The binder covers a surface of glycine cleavage system protein H from Periweissella that is built mostly of β-strands and their adjoining loops, with hydrophobic side chains lying among several acidic ones.

Target sequence: MSEKWYWTVEGADGRVRIGLTDQTRTELGDVSFVDLPKIGTVLAIGDALASIEATKAVLDFDTPFAGTVVAVNTVAIDKPSILSNSSQDDNWLVVLKN

The starting design is a 94-residue minibinder: MKKEKLKEALKRLIEEFKKFEKTGDVERFYEFQREMEEELLEKGLLKKPSPLALIYFKKYEEIKGGDEDKLIDLVERIYRRIKFQIKKAIEEAQ

Structure prediction before any mutation:
């Protein structure tokens, strides 16, 4: 089908965790800044989910799913380089809930 | 020196953000941020423009006079990016 910039992990109560795939991190290089939405924001498909500045690219990512932001990677806001790590515990961005 | 001037710039930025929060004067805060980044670059306090801030400045100019909620969102995004840039420069200063 299509190459997706994101991975997902589904959780309880309609929650979905969204993060950066290996390929997307490779295309970005080392992440130096990330901007994430406020908790409580209601997103429709196509709304802005994240903005990332990195050594190879500056990219805006639109949400592939509708939902309310219930969690964000606050560690990445303070230390964006964590998003360049291969662990999904590090390179996740948000949790959305339908 | 550089570190102290960067700390002063950070304080000014935060103060102007607080004024924006009180007044809702989007255009004033936008112009302040644009001028501050130019000043810091001219004085050598920042080495190069923030790529993401430049994108947001351009987007602001494209929709200026339009949707106020989008303009507010843009000036807040610019604020977060420039604030982060200044904080990093402070950490790197001797």
């Amino acid at each position: 089908m299509s190459e997706k910039w994101y991975w997902t992990v589904e959780g309880a109560d309609g929650r979905v965790r969204i993060g950066l795939t290996d390929q997307t991190r490779t295309e970005l290089g080392d992440v130096s800044f990330v901007d994430l939405p406020k908790i409580g924001t209601v997103l429709a498909i196509g709304d802005a989910l994240a903005s990332i500045e990195a050594t190879k690219a500056v990219l805006d990512f639109d949400t592939p799913f509708a939902g309310t932001v219930v969690a964000v990677n606050t560690v990445a806001i303070d230390k964006p380089s964590i998003l360049s790590n291969s662990s999904q515990d590090d390179n996740w961005l948000v949790v959305l809930k339908n | 020196m550089k570190k102290e001037k960067l700390k002063e710039a950070l304080k000014r930025l935060i103060e102007e953000f607080k004024k924006f929060e009180k007044t809702g004067d989007v255009e004033r805060f936008y112009e302040f941020q644009r001028e501050m980044e130019e000043e810091l670059l001219e004085k050598g306090l920042l080495k190069k423009p923030s790529p993401l801030a430049l994108i947001y400045f351009k987007k602001y100019e494209e929709i200026k006079g339009g949707d106020e909620d989008k303009l507010i969102d843009l000036v807040e995004r610019i604020y977060r990016r420039i604030k982060f840039q200044i904080k990093k420069a402070i950490e790197e200063a001797q």

It meets the target with helices 3 and 4. Each round applies mutations to the baseline, meaning the best design so far. All structures and outcomes here are computed predictions, and none comes from an experiment.

Round 1 makes R81I/F84H on helix 4. R81 rests on the target's F33 and forms a salt bridge with its E53, while F84 lies against target F33 and P80. The result is a large predicted gain, and both mutations enter the baseline. I81 and H84 stay on F33, and H84 hydrogen-bonds to E53. The binder shifts, letting its Y56 reach target A48 and hydrogen-bond to target D60. Histidine may take over the polar role while isoleucine supplies compact packing, though their contributions cannot be separated.

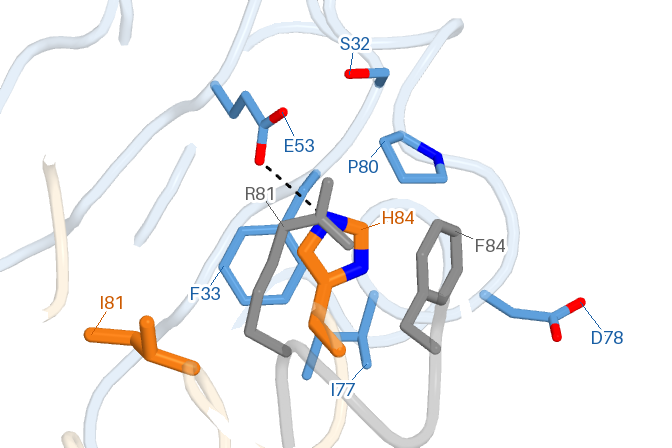
R81I and F84H near target F33, E53 and P80, with old side chains gray, new ones orange and target residues blue. Only one of the repeated predictions is pictured each time, with dashes for its possible hydrogen bonds; the text counts only contacts that most of the models share.

Round 2 tries Y56A/R77L. Y56, on helix 3, touches target A48 and hydrogen-bonds to S51 and D60. R77, on helix 4, pairs with target D35, lies against P37 and A48, and hydrogen-bonds to the backbone of A48 and L49. A large predicted loss follows, and the variant cannot be placed reliably on the target. Neither new side chain can form hydrogen bonds, which is a likely cause.

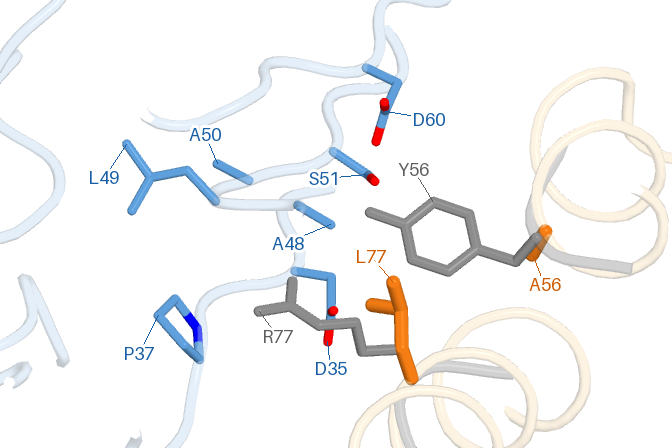
Y56A and R77L overlaid on the baseline pose, near target D35, A48, S51 and D60.

In round 3, L52R/R77I changes the same arginine along with a helix 3 leucine that nestles against target F33, S51 and V58. The predicted loss is large, with no dependable binding arrangement. A charge probably suits the leucine's largely hydrophobic patch poorly, and isoleucine cannot reproduce the polar bonds of R77.

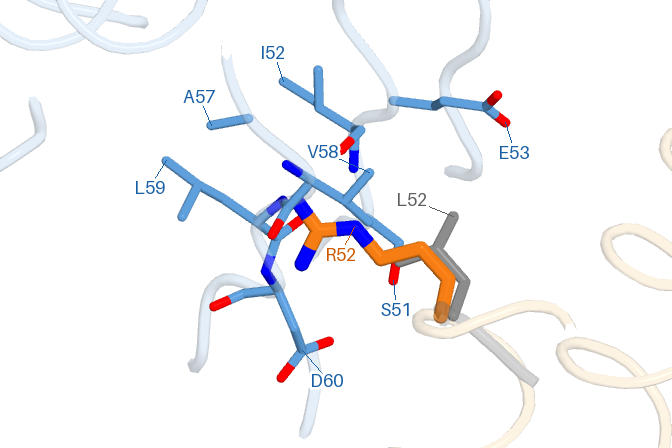
L52R overlaid on the baseline pose, near target S51, E53 and V58.

Round 4 introduces R80N/H84V on helix 4, where R80 forms a salt bridge with target D35 and H84 contacts target F33 and E53. This brings a large predicted loss and leaves the binder's position uncertain. Asparagine is short and neutral, and valine has no polar group, so links to both acidic residues are probably weakened.

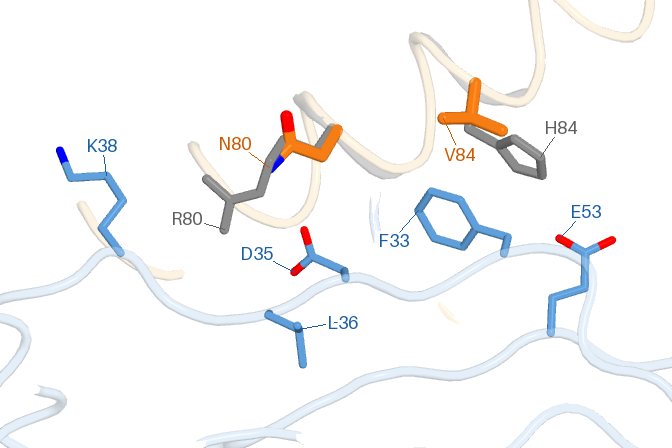
R80N and H84V overlaid on the baseline pose, near target F33, D35 and E53.

Round 5 turns to helix 3 with L52F/Y56A. The leucine sits against target F33, S51 and V58, and the tyrosine bonds to target S51 and D60. The pair produces a large predicted loss, and no convincing complex emerges. Phenylalanine may be too bulky for the leucine's place, but removing the tyrosine could be enough to explain the result.

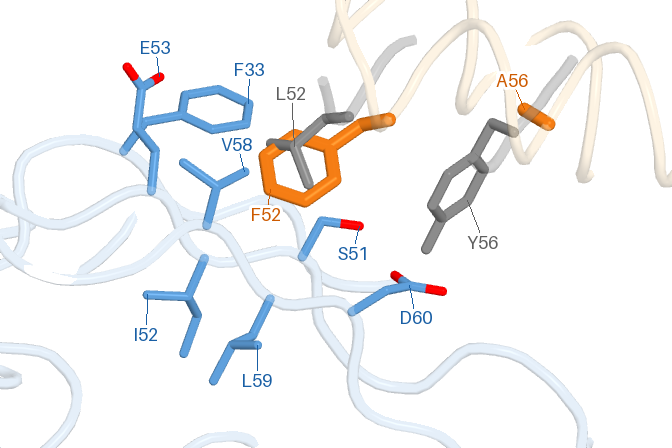
L52F and Y56A near target F33, S51, V58 and D60.

Round 6 tests L54E/K83D, on helices 3 and 4 respectively. Neither original residue is in sustained contact with the target. There is a predicted gain, and both mutations are carried forward. The new residues also stay clear of the target, so contacts do not explain the improvement.

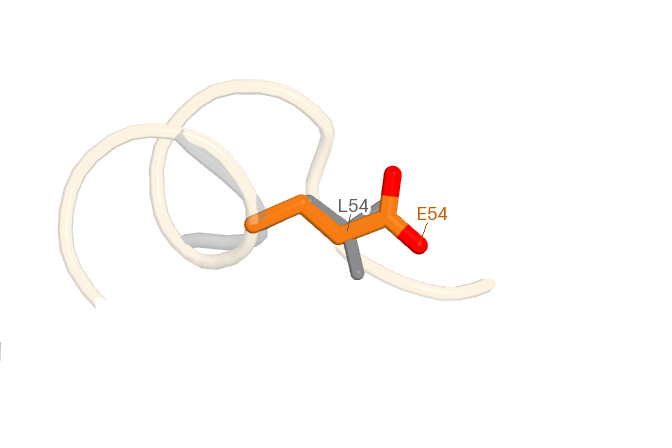
L54E, with no target residue near enough to show.

Round 7 brings E76I/H84F to helix 4. E76 pairs with the target's K38, and H84 touches its F33 while bonding to E53. The design suffers a large predicted loss and has no well-defined placement. Both replacements are nonpolar, which suggests that the salt bridge, the hydrogen bond or both are worth more here than added hydrophobic surface.

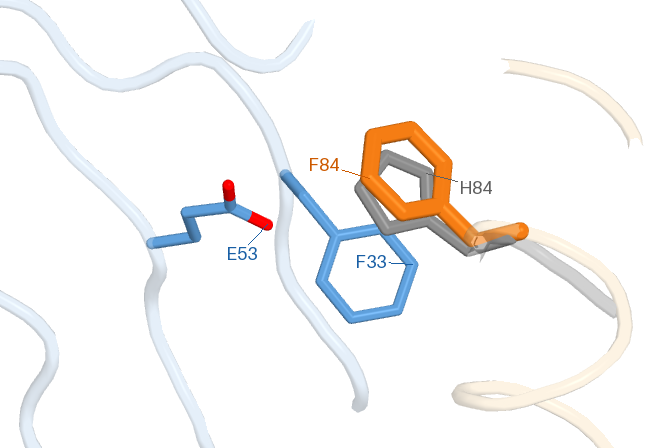
H84F overlaid on the baseline pose, beside target F33 and E53.

Round 8 combines R77K/H84F, altering the arginine that links target D35 to the A48 and L49 backbone, and the histidine that bonds to target E53. The outcome is a large predicted loss. K77 only grazes D35, while F84 rests on target F33 and P80 without the bond to E53. The binder shifts, and its Y56 loses the hydrogen bond to target D60. Lysine keeps the charge but apparently cannot match the spread of hydrogen-bond donors on arginine's broad tip.

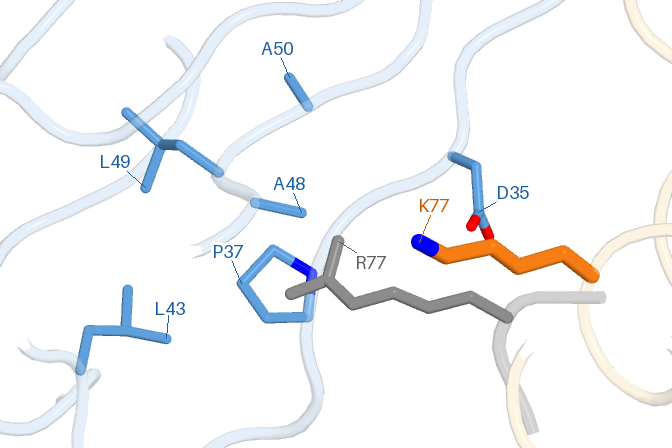
R77K near target D35, P37, A48 and L49.

In round 9, Y56S/R77Q replaces the tyrosine bonded to target S51 and D60 and the arginine bonded to target D35 and the nearby backbone. The predicted loss is large, and the docking is unresolved. Polarity alone seems insufficient: serine's hydroxyl has far less reach than tyrosine's, and glutamine lacks arginine's charge.

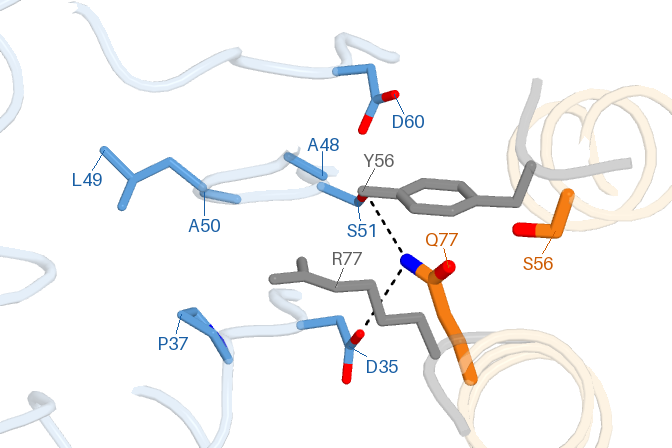
Y56S and R77Q near target D35, A48, S51 and D60.

Round 10 makes K59I/E76I. K59, on helix 3, touches target A48 and forms salt bridges with D60 and D62, while E76 pairs with target K38. A large predicted loss results, without a trustworthy pose. Isoleucine can preserve none of these charge pairs, which probably accounts for the decline.

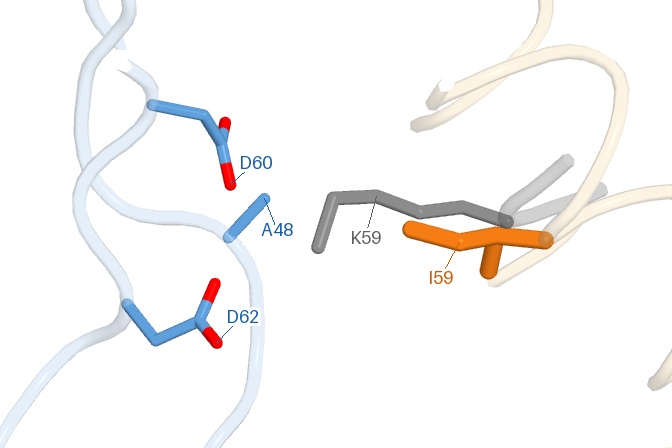
K59I overlaid on the baseline pose, near target A48, D60 and D62.

Round 11 tries K59H/R80M. K59 faces target D60 and D62, and in this baseline R80 both pairs with target D35 and hydrogen-bonds to the L36 backbone. The variant shows a large predicted loss and finds no clear seat on the target. Histidine is mostly neutral and methionine is uncharged, so both acidic sites likely lose a positive partner.

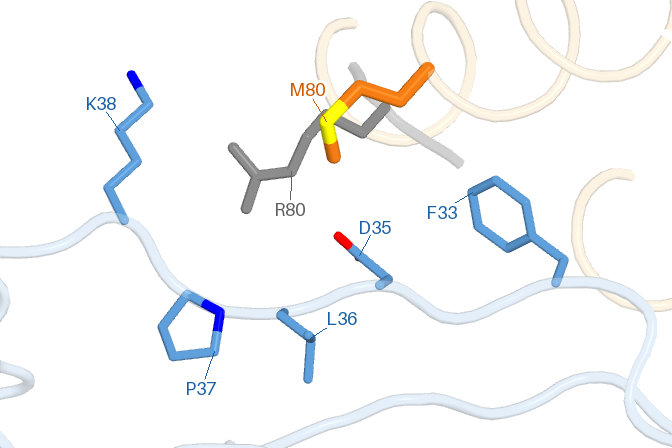
R80M near target F33, D35 and L36.

Round 12 introduces P51R/H84Y. The binder's P51, on helix 3, touches target V58, and H84 contacts target F33 and E53. The change gives a large predicted loss. The binder adopts a different pose, with R51 reaching target A48, D60, D62 and the F61 backbone, and Y84 lying on target A57 and V58. These new contacts, although they include a salt bridge, apparently do not repay the loss of the earlier arrangement.

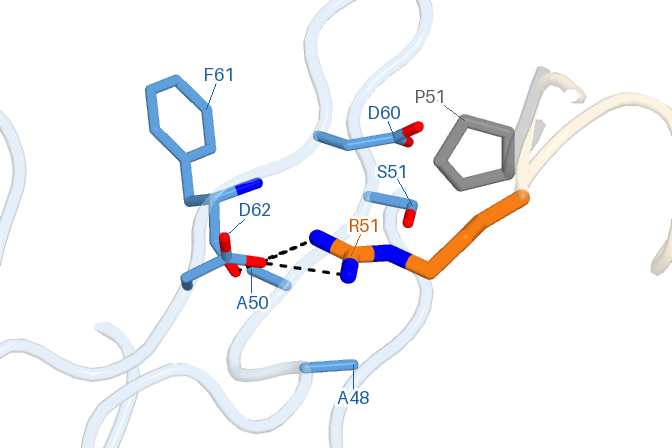
P51R near target D60, F61 and D62, with the baseline binder overlaid on the new pose.

Round 13 tests R77K/I81F. R77 engages target D35, P37, A48 and L49, and I81 rests on target F33. The predicted loss is large. K77 keeps the salt bridge to D35 but not the backbone hydrogen bonds, and F81 touches target F33 and E53. On helix 3, Y56 loses its bond to target D60 and K59 its bridge to target D62. Either the missing backbone bonds or the bulkier ring could be unsettling the interface.

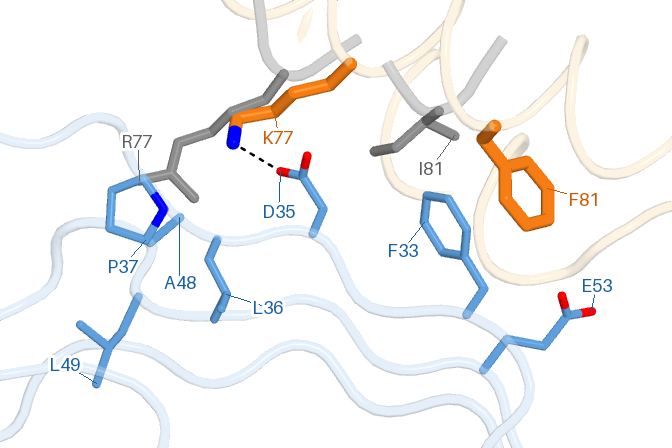
R77K and I81F near target F33, D35, A48 and E53.

Round 14 makes K22E/G24K/D67N, the first on helix 1 and the others in loops. None of the old residues has a lasting contact with the target. A predicted gain makes this the new baseline. The replacements form no steady contacts either, so the interface offers no explanation, though an effect on the binder's own fold is possible.

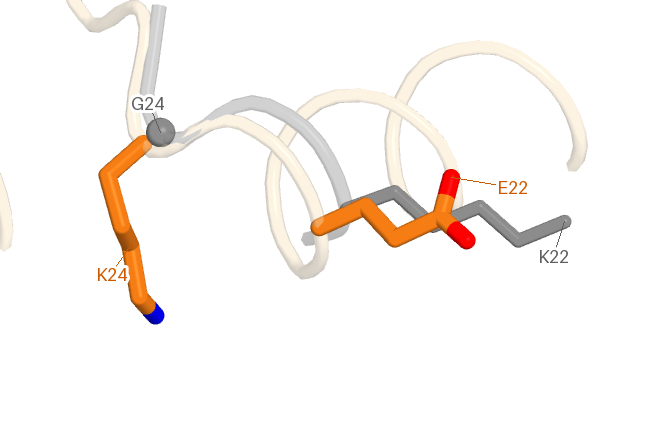
K22E and G24K, with no target residue near enough to show.

In round 15 the mutations are K59N/D73N/R77L. K59 pairs with target D60 and D62, D73 on helix 4 just brushes target T41, and R77 holds target D35 and the nearby backbone. The result is a large predicted loss with no reliable bound structure. Removing the positive charges seems a likelier cause than altering the marginal contact at position 73.

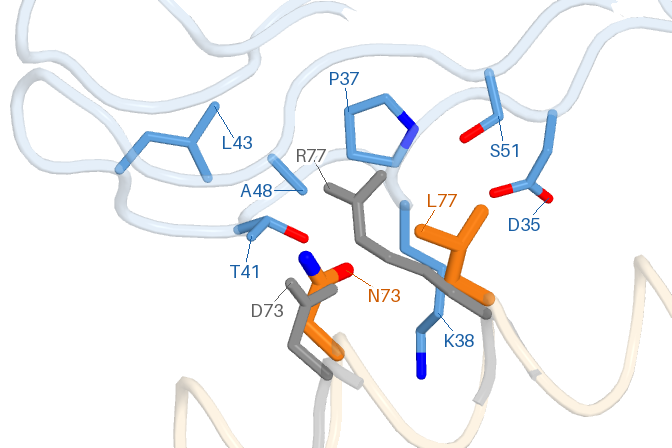
D73N and R77L overlaid on the baseline pose, near target D35, T41 and A48.

Round 16 applies R77K/D83K. R77 bonds to target D35 and the A48 and L49 backbone, whereas D83 has no regular partner on the target. This causes a large predicted loss, and the binding mode is uncertain. The result fits a need for arginine at 77, although undoing part of round 6 may also contribute.

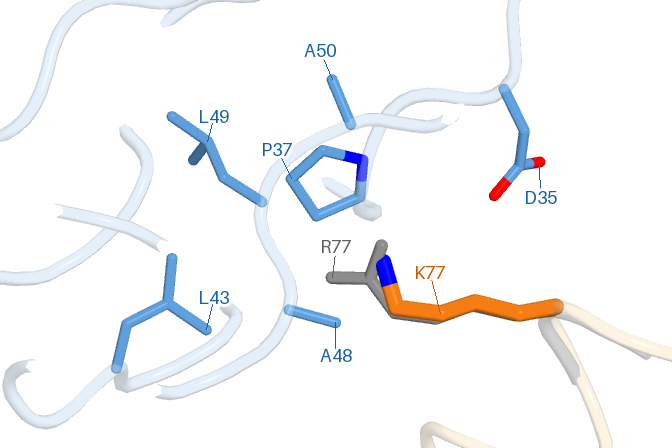
R77K overlaid on the baseline pose, near target D35, A48 and L49.

Round 17 tries Y56G/K70M. Y56 lies on target A48 and bonds to S51 and D60, while K70, on helix 4, forms a salt bridge with target D47. A large predicted loss follows, and the complex is poorly defined. Neither replacement can keep those polar interactions, and glycine may also loosen helix 3.

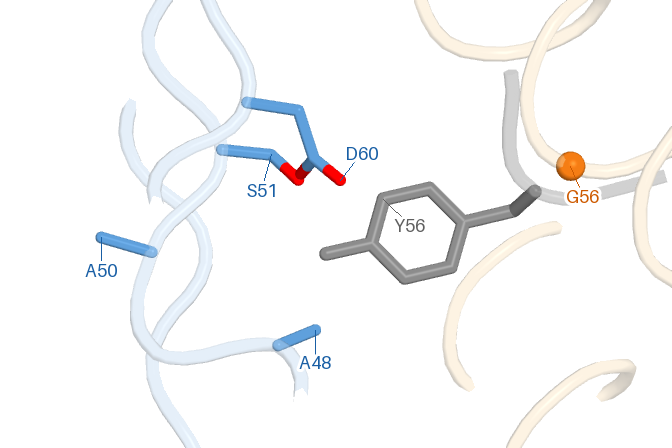
Y56G near target A48, S51 and D60.

Round 18 combines Y56K/K70S/I81V. Y56 contacts target A48, S51 and D60, K70 pairs with target D47, and I81 touches target F33. Together the mutations give a large predicted loss. K56 still bonds to S51 and now pairs with D60, and V81 stays on F33, but S70 lets go of the target and the binder's K59 loses its bridge to D60. The new lysine may simply displace its neighbor while giving up the packing of the tyrosine ring.

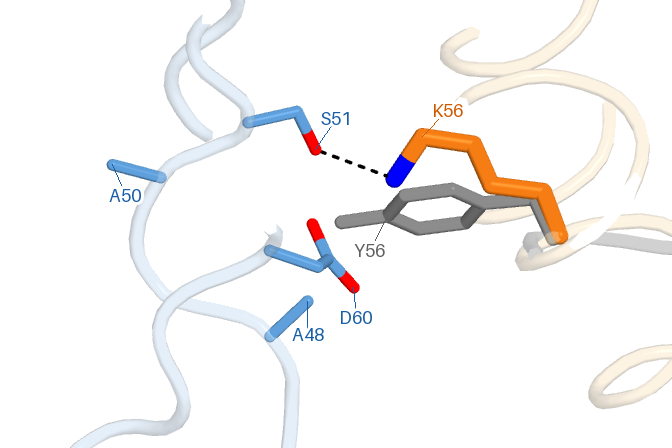
Y56K near target A48, S51 and D60.

Round 19 makes R77W/R80Y. Both arginines pair with target D35 and hydrogen-bond to the target backbone, R77 at A48 and L49 and R80 at L36. The predicted loss is large, and no credible docking is found. Bulky, neutral rings probably cannot replace flexible, charged side chains around this aspartate.

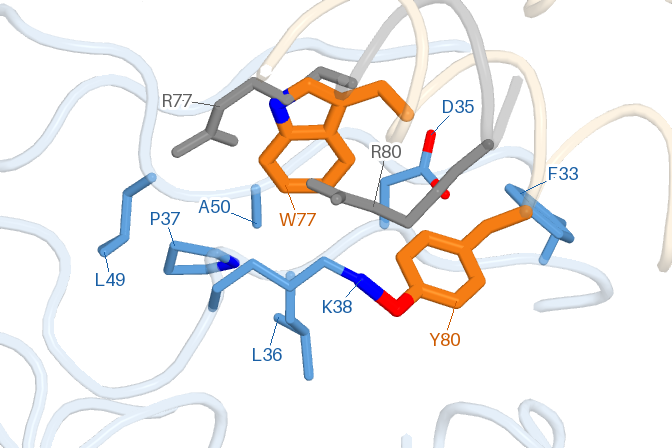
R77W and R80Y near target D35, L36, P37 and L49.

The best design overall is the baseline from round 14, which carries K22E/G24K/L54E/D67N/R81I/K83D/F84H. It represents a large predicted gain over the start, and its interface is modelled with confidence.

Final sequence: MKKEKLKEALKRLIEEFKKFEETKDVERFYEFQREMEEELLEKGLLKKPSPLAEIYFKKYEEIKGGNEDKLIDLVERIYRIIDHQIKKAIEEAQ

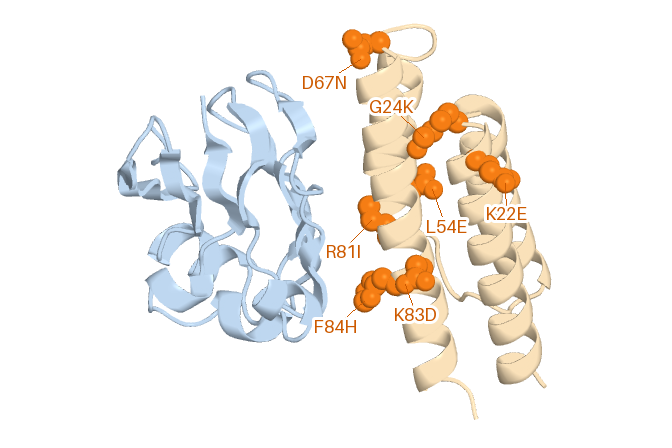
The final complex, with the target pale blue, the binder pale orange and the side chains that differ from the start as orange spheres.

The predictions favor a binder that combines compact packing around the target's F33 with long polar side chains directed at its acidic residues and exposed backbone. Because mutations always come in groups, the preference at each position is an inference. On helix 4, arginines are favored at 77 and 80, where they pair with target D35 and also bond to the backbone. Isoleucine at 81 and histidine at 84 cover target F33, with the histidine bonding to E53. The binder's K70 and E76 add complementary charges opposite target D47 and K38.

On helix 3, the favored set is P51 and L52 against target V58, I55 against target D60, a tyrosine at 56 that reaches target S51 and D60, and a lysine at 59 for target D60 and D62. The predictions argue against shrinking Y56, neutralizing the salt-bridging residues, or enlarging the side chains at 52 and 81. Even conservative swaps deserve caution, since every variant with lysine at 77, or with phenylalanine restored at 84, shows a large predicted loss. Positions away from the interface appear to offer more freedom, and can bring predicted gains that the contacts do not explain.